Scientist: The target is the probable endolytic peptidoglycan transglycosylase RlpA from Chitinophagaceae: MQGQSKDNASASQRTIYGLASYYANKFEGRLTANGEVFSQSKLTAACNVFPLGTKLKVTNLRNRKSVIVRTNDRLHPNTRRIIDLTYTAASKLGFIHAGLARVRIEVVTDK

The starting minibinder is: DEEEEEFYKEIAEVMVENYVMGPPLMLEEREYFRAMRRELAKNPEYVLRRVKKRLRRFARAEGMSEEEVERIERLVEEVIERRAREQ

All structures and binding outcomes here are computed predictions, and none comes from a laboratory measurement.

Say whether the binder substitution M21F raises predicted binding.

Colleague: It doesn't; it lowers it sharply. The binder's Met21, in helix 1, only grazes target Lys26, yet with phenylalanine there the binder cannot be placed reliably on the target. So faint a contact doesn't explain the loss. The starting design remains the reference, the best design so far, on which each new variant is built and against which it is judged.

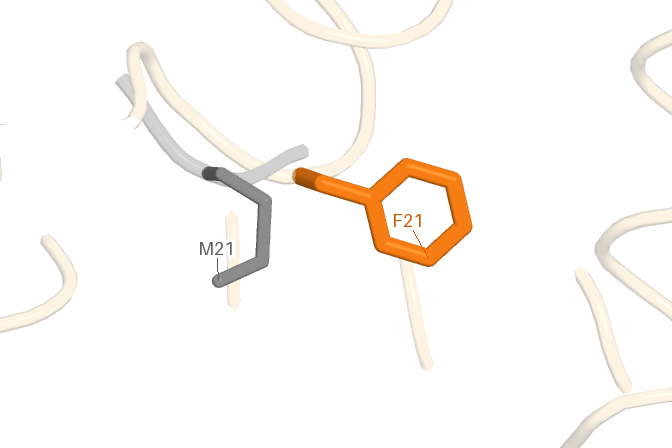
M21F is shown with the old side chain gray and the new one orange; target residues, blue in close-ups, are too distant to appear here. Throughout, dashed lines are the polar contacts of just the one model drawn; the text follows the consensus of the predictions, so the two can differ.

Scientist: In your view, is E17A with L25E a gain or a loss for binding?

Colleague: A large predicted loss. In binder helix 1, Glu17 packs against and hydrogen-bonds to target Thr79 and forms a salt bridge with target Arg81. Alanine keeps none of this. In the binder's loop, Glu25 loses leucine's light touch on target His76. Removing Glu17 seems the likelier cause, though this variant doesn't separate the substitutions.

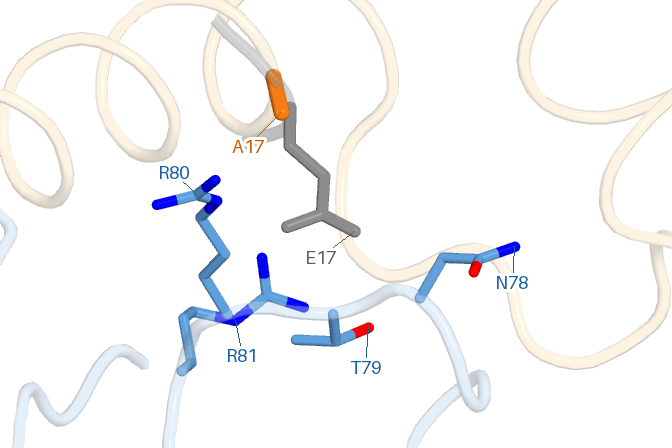
E17A is shown with target Asn78, Thr79, Arg80 and Arg81.

Scientist: True or false: combining E6S, L25I and F58M makes a weaker binder.

Colleague: True, it is predicted to be much weaker. Binder Phe58, in helix 3, rests against target Leu100, while binder Glu6 and Leu25 only brush target Arg80 and His76, respectively. The variant has no dependable pose, so I can't assign the loss to any one substitution.

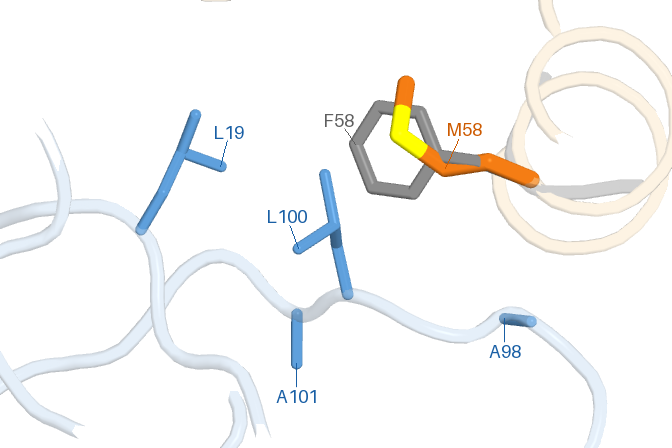
F58M is overlaid on the earlier design's pose, beside target Leu19, Ala98, Leu100 and Ala101.

Scientist: Does E10I raise binding?

Colleague: It does, in the predictions. Glu10, in binder helix 1, lies against target Leu19 and Arg80. Isoleucine keeps only the Arg80 contact, but binder Glu6 and Glu13 gain salt bridges to that arginine. A nonpolar side chain may suit the arginine's hydrocarbon stem while leaving its charged tip to neighbouring glutamates. This variant becomes the reference.

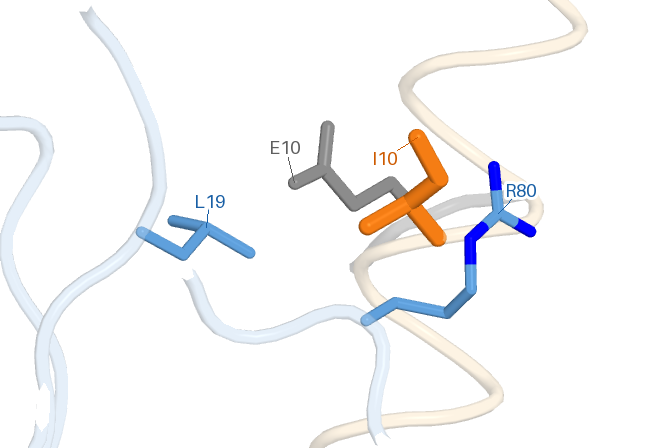
E10I is shown with target Leu19 and Arg80.

Scientist: Is V14I a gain or a loss?

Colleague: A predicted loss, so the reference keeps valine. At this helix 1 position, either side chain nestles against target Leu19, Arg80, Arg81 and Leu100. Isoleucine is a little larger, but the unchanged contacts don't explain the drop.

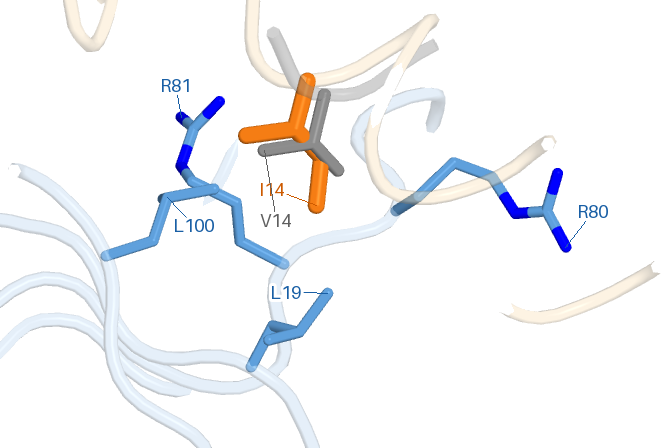
V14I is shown among target Leu19, Arg80, Arg81 and Leu100.

Scientist: True or false: N18I with F33L weakens binding.

Colleague: False; predicted binding barely shifts. Binder Asn18, in helix 1, hydrogen-bonds to target Arg81, whereas isoleucine packs against target Arg81 and Leu100. In helix 2, binder Phe33 touches target Asn78, a contact leucine doesn't sustain. New packing may offset what is lost, or neither substitution may matter much. The reference stays.

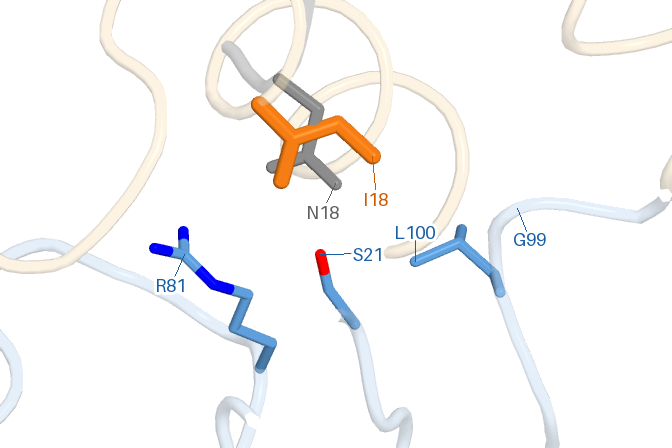
N18I is shown with target Ser21, Arg81, Gly99 and Leu100.

Scientist: Say whether N18S, G22N and E28L together raise binding.

Colleague: They don't; computed binding falls. The shorter Ser18 loses the binder's hydrogen bond to target Arg81. In the binder's loop, Gly22 skims target Phe27, while its replacement leans on target Ala24. Binder position 28 hardly reaches target His76 either way. The lost bond is a doubtful explanation alone, since the variant carrying N18I also lacks it and holds level.

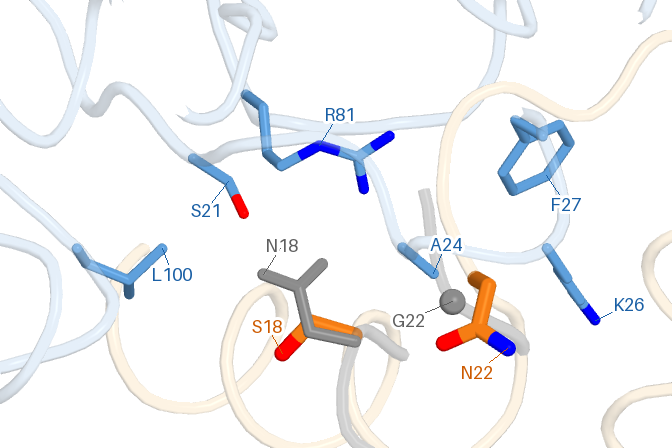
G22N and N18S are shown with target Ser21, Ala24, Phe27 and Arg81.

Scientist: Would you call E6Q, I10E and M26R together a gain or a loss?

Colleague: A loss, as modelled. Binder Gln6 is neutral and gives up the salt bridge to target Arg80, and restoring binder Glu10 leaves only glancing contact with target Leu19 and Arg80. In the binder's loop, M26R trades packing against target Arg74 for a salt bridge to target Asp73. That new charge pair apparently fails to make up for the looser arrangement around Arg80.

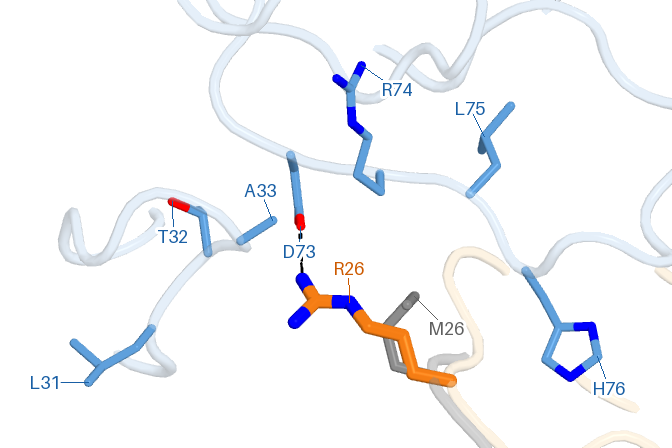
M26R is shown with target Asp73, Arg74, Leu75 and His76.

Scientist: True or false: E17S makes a weaker binder.

Colleague: True, predicted binding is far weaker, and no reliable pose emerges. Serine is short and uncharged, so it cannot reproduce binder Glu17's salt bridge to target Arg81 and may not reach target Thr79. This substitution comes alone and agrees with the variant carrying E17A, suggesting that glutamate's reach and charge matter here.

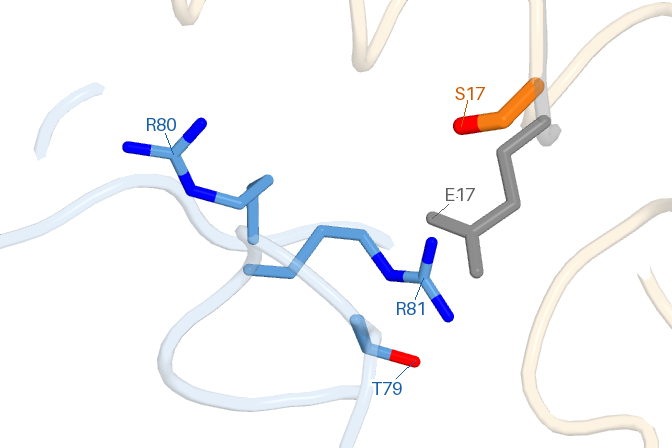
E17S is shown with target Thr79, Arg80 and Arg81.

Scientist: Does F58R raise binding?

Colleague: It doesn't; it lowers predicted binding greatly. The ring of binder Phe58 lies against target Leu100, and with arginine the binder's placement becomes uncertain. A charge probably suits this nonpolar spot poorly. The variant carrying nonpolar Met58 also fares badly, so ring shape could matter too, although other substitutions cloud that comparison.

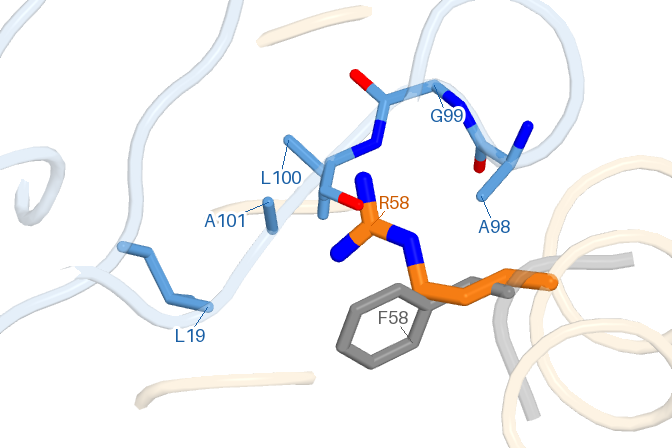
F58R is overlaid on the earlier design's pose, near target Leu19, Ala98 and Leu100.

Scientist: Is P23G with E29N a gain or a loss, in your view?

Colleague: A large predicted gain. In the binder's loop, Pro23 packs against target Arg81 and Asp84, whereas glycine makes a backbone hydrogen bond to Arg81. In binder helix 2, Asn29 hydrogen-bonds to target Asn78, which Glu29 merely rests against in the reference. Binder Gly22 also gains a backbone-to-backbone hydrogen bond with target Ala24, and binder Pro24 now meets target Ala46. Glycine's flexibility may let the loop settle closer, but neither substitution is tested alone. Both join E10I in the reference.

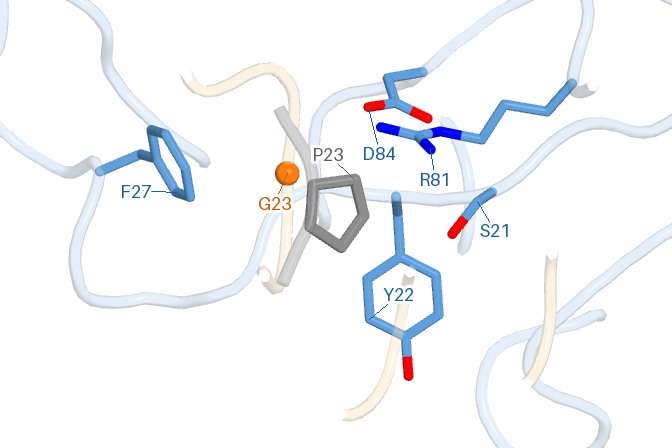
P23G is shown with target Ser21, Tyr22, Phe27, Arg81 and Asp84.

Scientist: True or false: F7L, L25F and F58R together weaken binding.

Colleague: True, and the expected drop is large. In the reference, binder Phe7 in helix 1 contacts target Leu19 and Arg102, binder Leu25 contacts target Phe27, and binder Phe58 contacts target Leu19 and Leu100. The variant has no trustworthy pose. F58R is damaging alone and may be enough to explain this, so little follows about its companions.

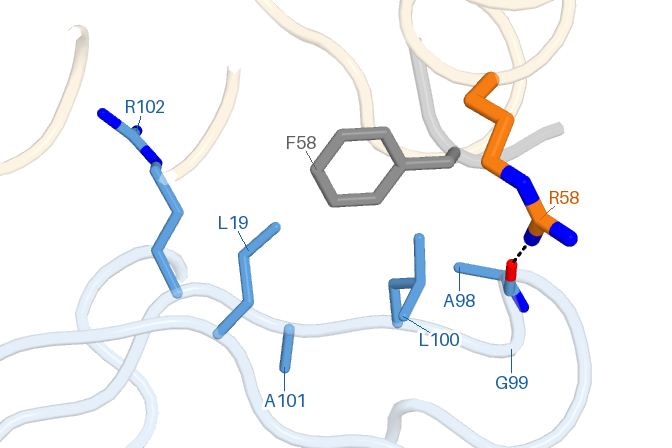
F58R is shown with target Leu19, Leu100 and Arg102.

Scientist: Say whether E6R, Y32G and A61Y together raise binding.

Colleague: They don't; modelled binding falls steeply. Reversing binder Glu6's charge removes its salt bridge to target Arg80, and Y32G strips away helix 2 packing against target His76 and Asn78. In helix 3, binder Tyr61 keeps alanine's backbone hydrogen bond to target Arg62 and adds packing against target His97 and Ala98.

Elsewhere, binder Leu25 and Phe33 gain contact with target His76. However, binder Glu13 loses its salt bridge to target Arg80, and binder Glu17 and Pro24 stop packing against target Thr79 and Ala46, respectively. The losses seem to outweigh the additions, with no single substitution isolated as the cause.

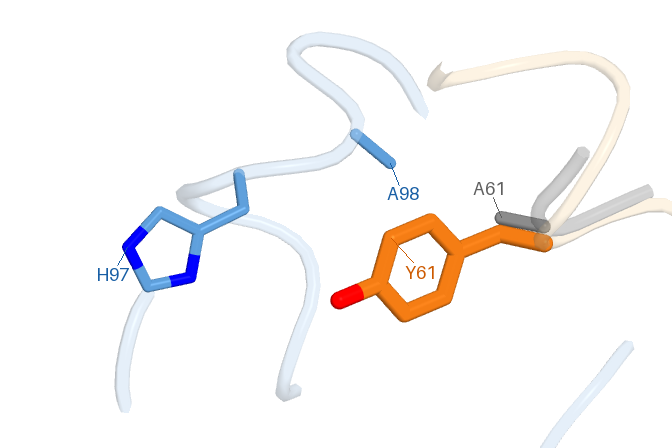
A61Y is shown with target His97 and Ala98.

Scientist: Is I11Q a gain or a loss?

Colleague: A large loss in the predictions. Binder Ile11, in helix 1, scarcely touches target Leu19. Glutamine hydrogen-bonds to the backbone of target Ala98 and packs against target Leu100, but the binder sits in a different pose. Those contacts therefore aren't simple additions to the old interface.

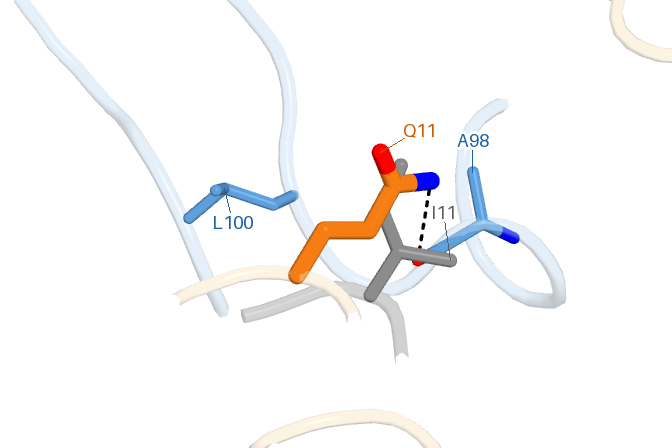
I11Q is shown with target Ala98 and Leu100, with the old binder overlaid on the new pose.

Scientist: True or false: I11F makes a weaker binder.

Colleague: True, it is computed to be far weaker, with no well-defined pose. Binder Ile11's marginal contact with target Leu19 doesn't account for that. Since both polar glutamine and bulky phenylalanine fare badly, isoleucine may help the binder's own helices fit together, though that is an inference.

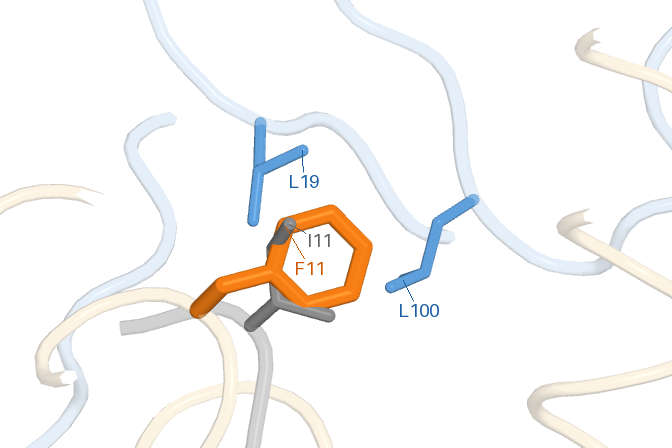
I11F is overlaid on the earlier design's pose, beside target Leu19 and Leu100.

Scientist: Do V14I, V47A and R50E together raise binding?

Colleague: They do, as predicted, and all three enter the reference. Binder Ile14 touches target Leu19, Arg80, Arg81 and Leu100, just as valine does. Binder positions 47 and 50, in helix 3, make no lasting target contact before or after, so the contacts leave the gain unexplained. V14I alone is unfavorable in an earlier reference; the difference could lie in its companions or in the intervening P23G and E29N.

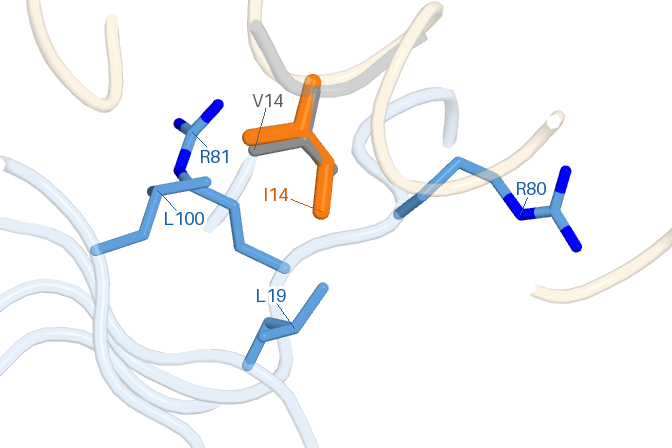
V14I is shown with target Leu19, Arg80, Arg81 and Leu100.

Scientist: Would you call N18D a gain or a loss?

Colleague: Seemingly neither; the prediction is a wash. Binder Asn18 hydrogen-bonds to target Ser21 and Arg81. Aspartate keeps the Ser21 bond and forms a salt bridge with Arg81. The cost of taking a charge out of water may cancel the attraction, particularly with binder Glu17 next door. The reference keeps asparagine.

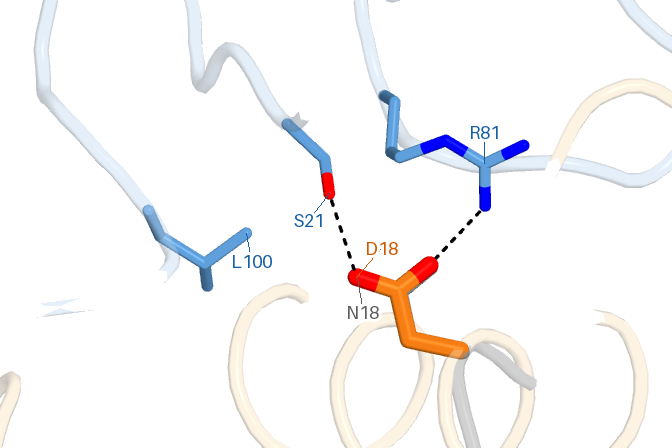
N18D is shown with target Ser21, Arg81 and Leu100.

Scientist: True or false: F7L, G22Y and N29Y together weaken binding.

Colleague: True, predicted binding is much weaker. Binder Phe7 packs against target Leu19 and Arg102, but leucine only grazes Arg102. Binder Tyr22 replaces glycine's backbone hydrogen bond to target Ala24 with packing, and binder Tyr29 likewise trades a hydrogen bond to target Asn78 for packing. Binder Met21 also loses its backbone hydrogen bond to target Lys26, while binder Pro24 and Met26 come away from target Phe27 and His76, respectively. Added bulk may displace the loop, though the substitutions' shares are unknown.

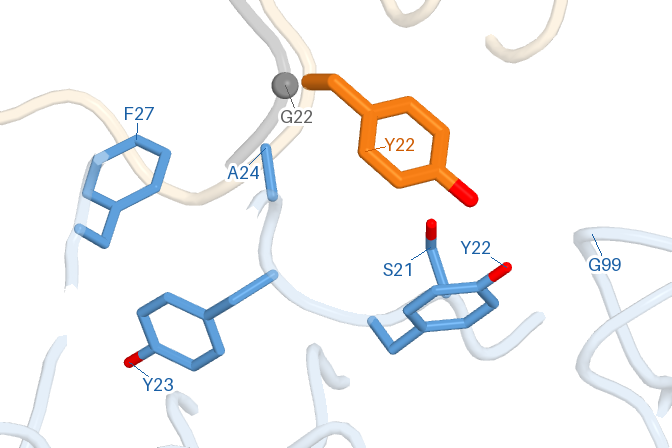
G22Y is shown with target Ser21, Tyr22, Tyr23, Ala24 and Phe27.

Scientist: Which design is best overall?

Colleague: The one carrying E10I, V14I, P23G, E29N, V47A and R50E. It is predicted to bind far better than the starting design, and its interface is modelled with confidence. Its sequence is: DEEEEEFYKIIAEIMVENYVMGGPLMLENREYFRAMRRELAKNPEYALREVKKRLRRFARAEGMSEEEVERIERLVEEVIERRAREQ

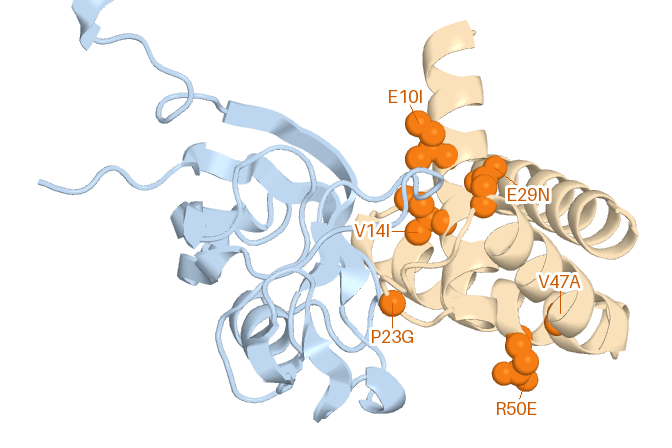
The whole final complex is shown with the target pale blue, the binder pale orange and the side chains that differ from the start as orange spheres.

Scientist: What does this target want from a binder?

Colleague: The predictions favor acidic side chains facing target Arg80 and Arg81: binder Glu6, Glu13 and especially Glu17, with nonpolar Ile10 alongside. Around target Leu19 and Leu100, they favor hydrophobic packing from binder Phe7, Ile14, Met15 and Phe58, although isoleucine's merit over valine at position 14 is unsettled. Binder position 18 accepts asparagine or aspartate.

They also favor a binder loop with glycines at 22 and 23, bringing the backbone close to the target while Pro24 packs against it. In binder helix 2, Asn29 supplies a hydrogen bond to target Asn78, and aromatic Tyr32 covers target His76 and Asn78. These loop and helix 2 preferences rest on combined substitutions.

The predictions argue against shortening binder Glu17, putting arginine at 58, replacing Ile11 with a polar or bulky residue and, less certainly, enlarging Gly22. A new contact is not expected to help much if it comes at the cost of the established pose or the surrounding contacts.